Engineer: The target is a DUF6593 domain-containing protein from Fusarium.

Target sequence: MEKLLNKVLYGSSSPQGSSSNGSQVFTIRPHPQDDNLLSILPSNAPKESPPLYTIYKRPSSSSLLMHRGPATPENIIASAKMHLSTSRIDMSVFNQPMVIKNSSMTGSWGFQTNMGKFKWKVNQITGTGFELYDQNANKVAKYGSAGWTRFGEKEVSVYVQGDEFFVVMVLFSAVVSKELKKIIDEVVGEVAGAVVGA

Starting minibinder: SWSLEGRSPEEQDRQIDAEDAYVEREVDAVLARVAAADDAGGIAIFFAALLRAHGEGDLDLFARLAVNLLLWLKERAQ

A model of the two together, with the target as the first chain:
């Protein structure tokens, strides 16, 4: 059986979400025993399903690793290093390096790839949600709490068809950008209290 | 409305780059002054810059300065 057929079979079950009409939906779930470990599943998968992907956070080194399946070293498919002082992330997906930068003007998280430029933005009208736009300003993905899923879980909707590289790039870039933003927001809160006297 | 004079993607990108460059310059200037000061002077320089960024509503500059202050303090505590 050709590798292409195996890719179609696994890719069909792996990157395929719970939606029709060209959209795919994934759930990102914290591991019950390790707050630094995230499991990623199709949103329609049984809760007991093996994860399609896992993401392991390493706070001591400000880094994250993404795995196809369980979090073991041989399964690593992506990595990221967060640079807090410059609000940058060095990310690699299937050995393709990218740099994610926070834009001071819009608060967006932008990066250049061989498929063009992408930006994660907070929805300016609602002030909520985290939406991925391609270089033509088409919305290609959304990250956030699904209003109907349990607290603590995140949902990623992918609105366009893409290979595994694209899906991994979307999932991982969302997670690492939000992780850096979370760390920065915690620091800002502490410093604002100290500086402003509130 | 979306016939959209003034909404060139290239214009938007230049504006974003200019703001990012401004924030980097301001942070670098603060860090340079801090490097030339003793610890008490460094704290005072960071706080003055943070208070100004807060007063101007420059949230991205404030956040960048706040993270650099924390990292600077951690370095000094070792």
């Amino acid at each position: 059986m050709e590798k292409l057929l195996n890719k179609v079979l696994y890719g069909s079950s792996s990157p395929q979400g719970s939606s029709s009409n060209g959209s795919q939906v994934f759930t990102i779930r914290p591991h019950p025993q390790d707050d630094n470990l995230l499991s990623i599943l199709p949103s329609n998968a049984p809760k007991e399903s093996p994860p399609l992907y896992t993401i392991y956070k390493r706070p001591s080194s400000s880094s994250l690793l993404m795995h196809r399946g369980p979090a073991t070293p041989e399964n690593i498919i992506a990595s990221a290093k967060m640079h807090l002082s410059t609000s940058r992330i060095d990310m690699s997906v299937f050995n393709q390096p990218m740099v994610i930068k926070n834009s001071s003007m819009t608060g967006s998280w932008g990066f250049q790839t061989n498929m063009g430029k992408f930006k994660w933005k907070v929805n300016q009208i609602t002030g909520t949600g985290f939406e991925l736009y391609d270089q033509n300003a088409n919305k290609v993905a959304k990250y956030g709490s699904a209003g109907w899923t349990r607290f603590g879980e995140k949902e990623v909707s992918v609105y366009v068809q893409g290979d595994e590289f694209f899906v991994v790039m979307v999932l991982f870039s969302a997670v690492v950008s939000k992780e850096l933003k979370k760390i920065i927001d915690e620091v800002v809160g502490e410093v604002a209290g100290a500086v402003v006297g509130a | 409305s979306w016939s959209l004079e003034g909404r060139s993607p290239e214009e938007q990108d230049r504006q974003i780059d200019a703001e990012d460059a401004y924030v980097e310059r301001e942070v670098d200037a603060v860090l340079a002054r801090v490097a030339a000061a003793d610890d008490a002077g460094g704290i005072a320089i960071f706080f003055a810059a943070l208070l100004r960024a807060h007063g101007e509503g420059d949230l991205d500059l404030f956040a960048r300065l706040a993270v650099n202050l924390l990292l600077w303090l951690k370095e000094r505590a070792q």

Analyst: Every structure and effect on binding here is computed rather than measured.

Engineer: The first step is Phe47 to Glu in the binder's helix 2, where the ring rests on target Val195. What happens?

Analyst: It scores far above the start and becomes the best design so far. Glu47 only grazes Val195, while binder Asp20 gains a salt bridge to target Arg88. The local contacts don't explain so large a gain.

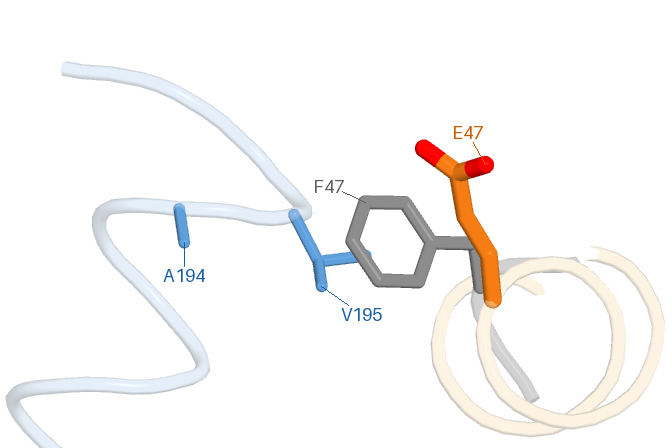
Phe47 to Glu near Ala194 and Val195, with the old side chain gray, the new one orange and target residues blue. These views use one predicted model apiece and draw its polar contacts as dashes; only those that persist from model to model count as bonds in the text.

Engineer: What about Glu19 to Tyr in helix 1? The glutamate has no steady target contact.

Analyst: Predicted affinity is far lower, so Glu19 stays. The tyrosine meets target Ser104 and Met105, but the binder shifts and loses salt bridges to target Lys117 and Arg88, perhaps without enough compensation.

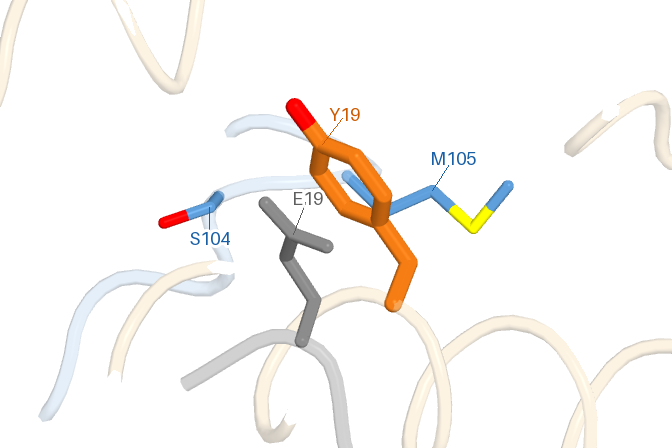
Glu19 to Tyr beside target Ser104 and Met105.

Engineer: And Arg64 to Tyr with Ala66 to Trp, in helix 3? Arg64 touches target Thr86 and hydrogen-bonds to Ser87, while Ala66 sits against Val188 and Val191.

Analyst: The pair scores far below the best design so far, with no reliable placement on the target. Tryptophan may crowd the valines, but neither replacement is isolated.

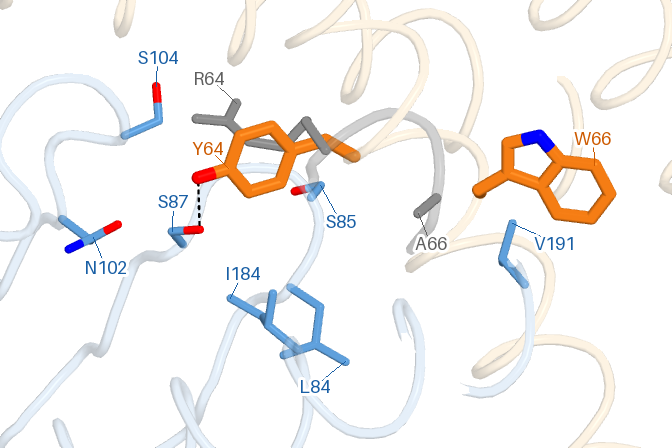
Arg64 to Tyr and Ala66 to Trp, with target Ser85, Ser87 and Val191.

Engineer: Binder Asp60, in helix 3, hydrogen-bonds to the target backbone at Ser104 and Met105. How does Asp60 to Gly fare?

Analyst: Predicted affinity is lower, so it is dropped. Glycine just brushes Ser104 and the binder shifts, probably because those bonds helped anchor it.

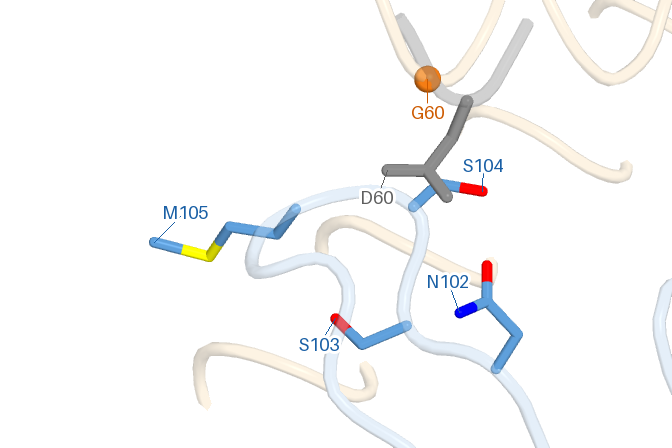
Asp60 to Gly near target Ser103, Ser104 and Met105.

Engineer: Next come Ile16 to Trp, Asp20 to Gln and Ala66 to Phe. On the target, Ile16 touches Ser103 and Thr106, Asp20 pairs with Arg88, and Ala66 meets Val188 and Val191.

Analyst: This scores far below the best design so far, and its binding position is uncertain. Added bulk and the lost charge are both plausible causes.

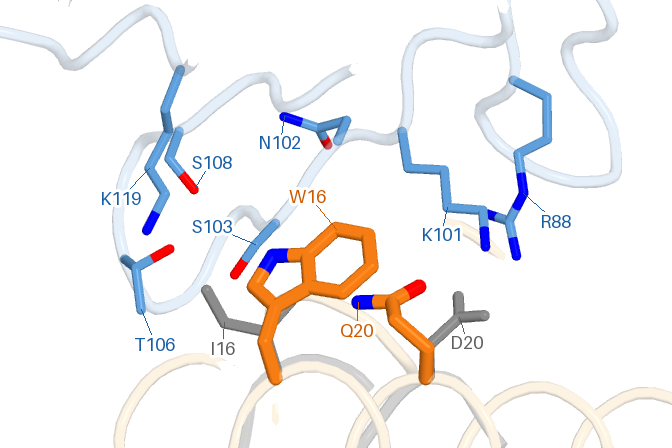
Ile16 to Trp and Asp20 to Gln, overlaid on the earlier pose near target Arg88, Ser103 and Thr106.

Engineer: What of Asp20 to Leu, Asp60 to Tyr and Arg64 to His? The originals bond to target Arg88, the Ser104 loop and Ser87, respectively.

Analyst: Predicted affinity is far lower, so none is kept. No dependable arrangement emerges, possibly because so much polar anchoring goes at once.

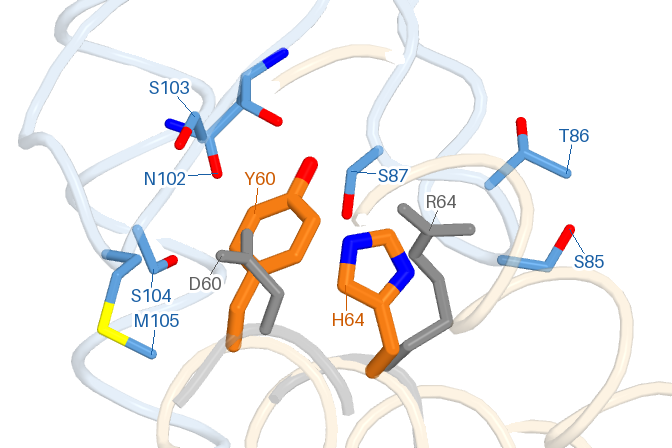
Asp60 to Tyr and Arg64 to His, overlaid on the earlier pose near target Thr86, Ser87 and Ser104.

Engineer: Now Glu19 to Tyr, Leu69 to Tyr and Leu70 to Tyr? Glu19 lacks a steady partner; in helix 3, Leu69 grazes target Val191, and Leu70 touches Val187 and Val191.

Analyst: The combination scores above the best design so far and replaces it. Tyr19 lies against target Ser104 and Met105, Tyr69 reaches Val195, and Tyr70 keeps Val187. The binder shifts, its Asp20 trading target Arg88 for a hydrogen bond to Ser103. Since Tyr19 alone hurts, one or both helix 3 rings probably compensate.

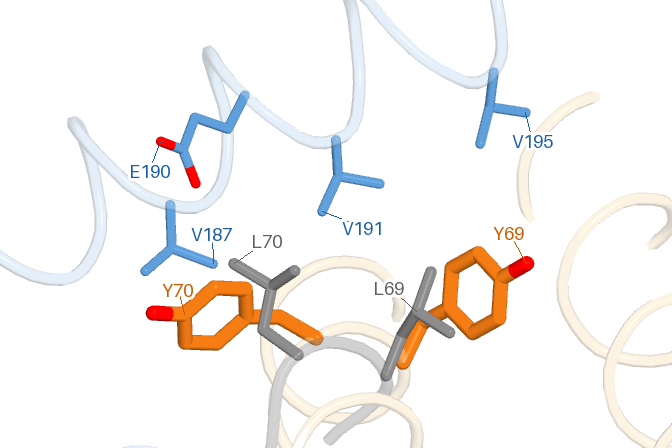
Leu69 to Tyr and Leu70 to Tyr, with target Val187, Val191 and Val195.

Engineer: How about Arg7 to Leu, in a binder loop without steady target contact?

Analyst: Predicted affinity is about the same, and Arg7 stays. Leucine finds no partner either, which likely explains it.

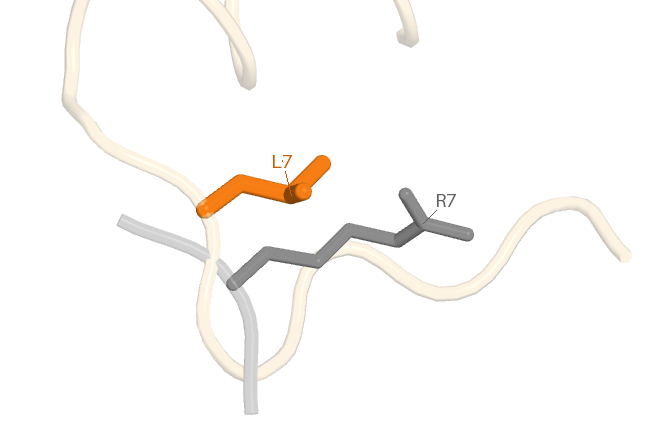
Arg7 to Leu, with no target residue close enough to draw.

Engineer: And Leu59 to Thr in helix 3? That leucine now makes no lasting target contact.

Analyst: The two designs score about level, so Leu59 remains. Threonine also appears to sit outside the interface.

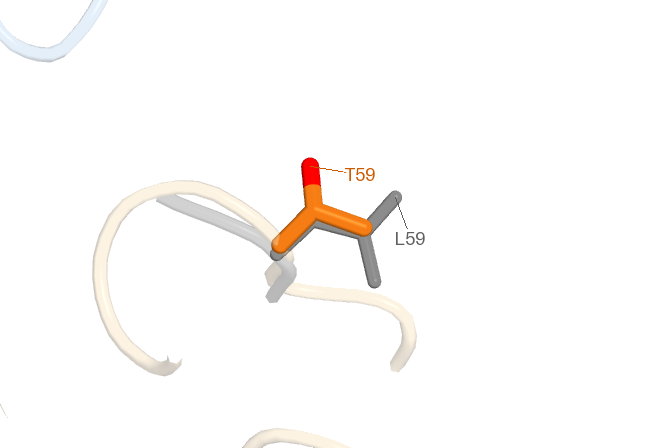
Leu59 to Thr, with no target residue near enough to show.

Engineer: Take Val23 to Tyr, Val67 to Tyr and Tyr69 to Ile. Val23 touches target Ser104, Val67 nestles among Leu84, Ile184 and Val187, and Tyr69 covers Val195.

Analyst: They score far below the best design so far. Tyr23 loses contact, Tyr67 exchanges target Val187 for Val188, and Ile69 meets Val191 instead of Val195. Crowding at 67 may contribute.

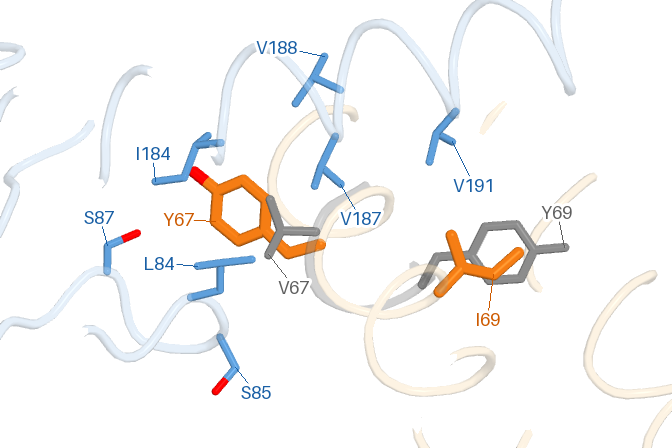
Val67 to Tyr and Tyr69 to Ile, with target Leu84, Ile184, Val188 and Val191.

Engineer: What about Phe62 to Arg, Ala66 to Leu and Leu71 to Met? Phe62 touches target Val188, Ala192 and Val196; Ala66 meets Val188 and Val191; Leu71 meets Leu84 and Ser85.

Analyst: Predicted affinity is lower, and the set is dropped. Arg62 only skims Ala192, Leu66 touches Val191 and Ala192, and Met71 keeps just Leu84. Exchanging a ring for a charge probably suits this hydrophobic patch poorly, though the effects aren't separated.

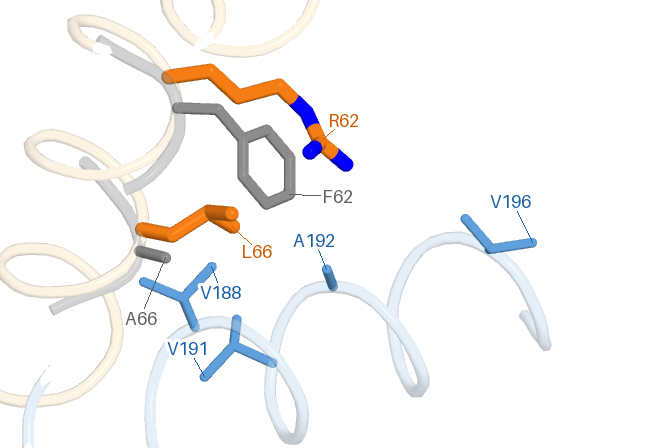
Ala66 to Leu and Phe62 to Arg, with target Val188, Val191, Ala192 and Val196.

Engineer: In helix 2, binder Leu51 leans on target Val195 and Val196. What does Leu51 to Tyr do?

Analyst: Predicted affinity hardly moves, so leucine stays. Tyrosine keeps both contacts and hydrogen-bonds to Val195's backbone, apparently for little net benefit.

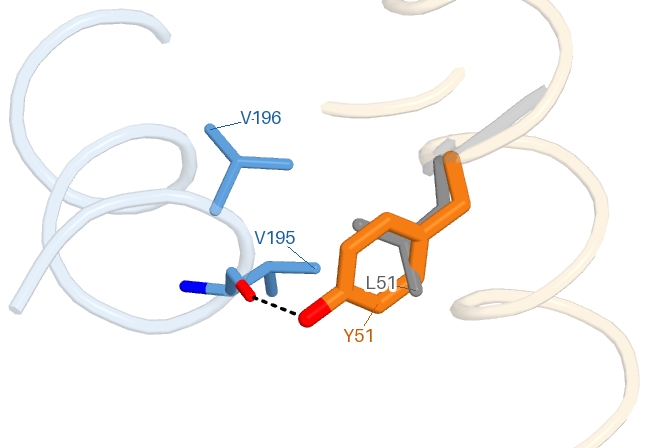
Leu51 to Tyr beside target Val195 and Val196.

Engineer: And Asp60 to Gln, Val67 to Leu and Tyr70 to Phe? Asp60 now just rests against target Ser104, Val67 meets Leu84, Ile184 and Val187, and Tyr70 touches Val187.

Analyst: That scores below the best design so far. Those contacts persist and Leu67 adds target Val188, so they don't explain the decline.

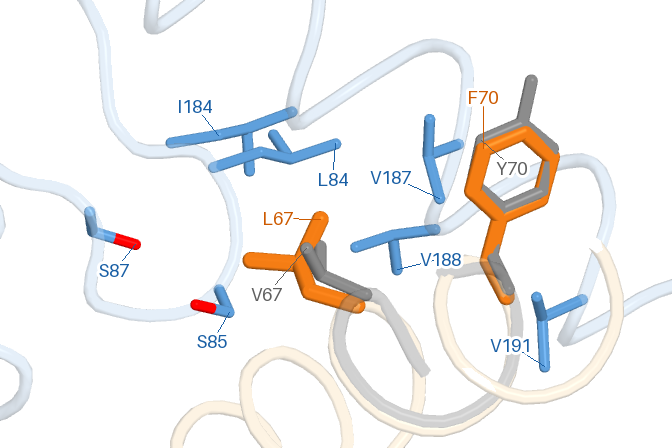
Val67 to Leu and Tyr70 to Phe, with target Leu84, Ile184, Val187 and Val188.

Engineer: Suppose Leu59 to Thr comes with Asp60 to Gly? Only Asp60 has a steady target contact, at Ser104.

Analyst: Predicted affinity is higher, and both carry forward. Thr59 has no partner, and Gly60 grazes Ser104. Thr59 alone is neutral, which points to glycine, at least alongside it. Asp60 no longer makes its earlier backbone bonds, so removing it may cost less, though the gain itself is unexplained.

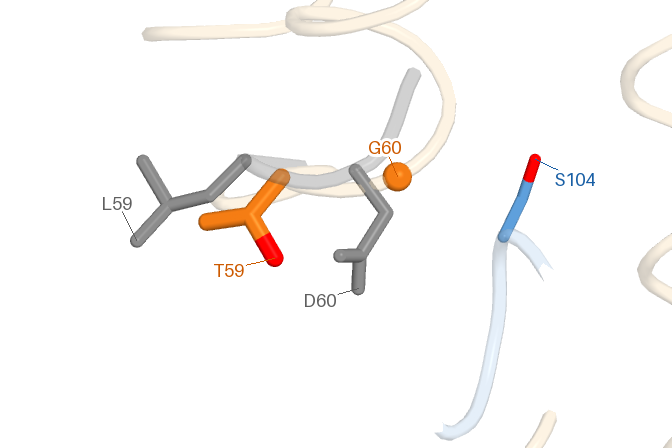
Asp60 to Gly and Leu59 to Thr, with target Ser104.

Engineer: Then Gly60 to Asn, Val67 to Asn and Asn68 to His? Gly60 brushes target Ser104, Val67 contacts Leu84, Ile184 and Val187, and Asn68 hydrogen-bonds to Ser85's backbone.

Analyst: The variant scores far below the best design so far. Asn60 bonds to Ser104's backbone and His68 retains the Ser85 bond, but Asn67 loses Val187. A polar amide among hydrophobic residues is a plausible cost.

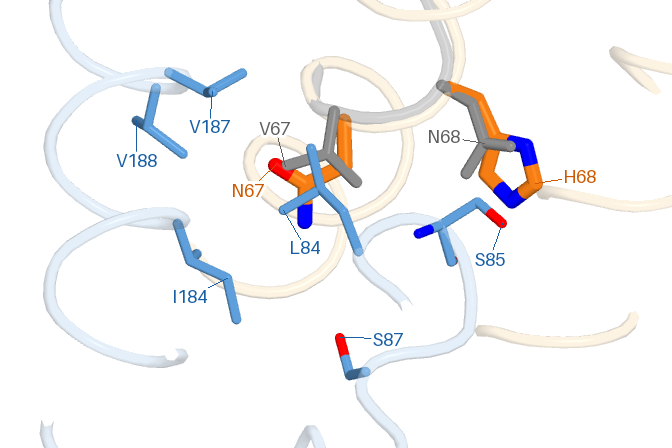
Val67 to Asn and Asn68 to His, with target Leu84, Ser85, Ile184 and Val187.

Engineer: What about Gln15 to Val, Ile16 to Glu and Leu51 to Arg? Gln15 skims target Met105, Ile16 touches Met105 and Thr106, and Leu51 meets Val195 and Val196.

Analyst: Predicted affinity is essentially unchanged, so none is kept. Val15 rests on target Met105, Glu16 adds hydrogen bonds and a salt bridge to Lys119, and Arg51 bonds to Val195's backbone. Binder Asp20 loses hydrogen bonds, perhaps offsetting these.

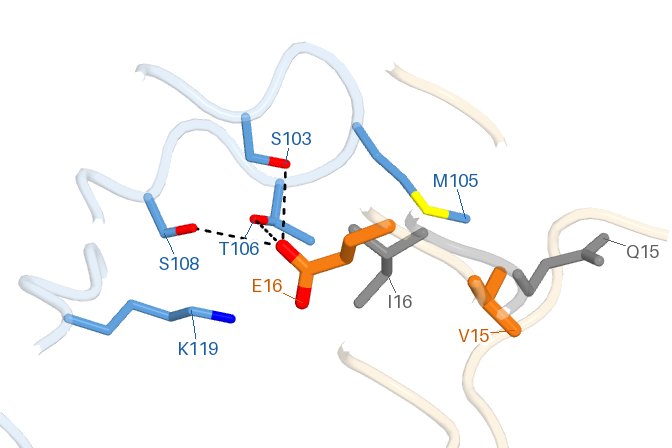
Ile16 to Glu and Gln15 to Val, with target Met105, Thr106 and Lys119.

Engineer: Which design is best overall?

Analyst: The one carrying Glu19 to Tyr, Phe47 to Glu, Leu59 to Thr, Asp60 to Gly, Leu69 to Tyr and Leu70 to Tyr. Its predicted affinity is far higher than the start's.

Final sequence: SWSLEGRSPEEQDRQIDAYDAYVEREVDAVLARVAAADDAGGIAIFEAALLRAHGEGDTGLFARLAVNYYLWLKERAQ

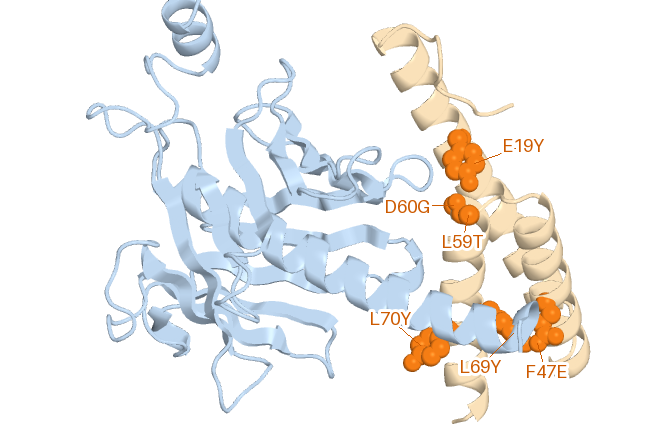
The final complex, with the target pale blue, the binder pale orange and side chains differing from the start as orange spheres.

Engineer: What does this target want from a binder?

Analyst: The predictions favor hydrophobic cover along the target's Ile184 to Val196 helix, from binder Leu50, Leu51, Phe62, compact Ala66 and Val67, and Tyr69 and Tyr70, though Glu outscores Phe at 47. Binder Asp20 and Asn68 supply hydrogen bonds around target Ser103 and Ser85. Binder Tyr19 and Gly60 suit only some backgrounds.

Variants with bulk at binder 66 or 67, polarity at 67 or charge at 62 all score lower, though always alongside other replacements. Extra polar contacts alone need not raise predicted affinity.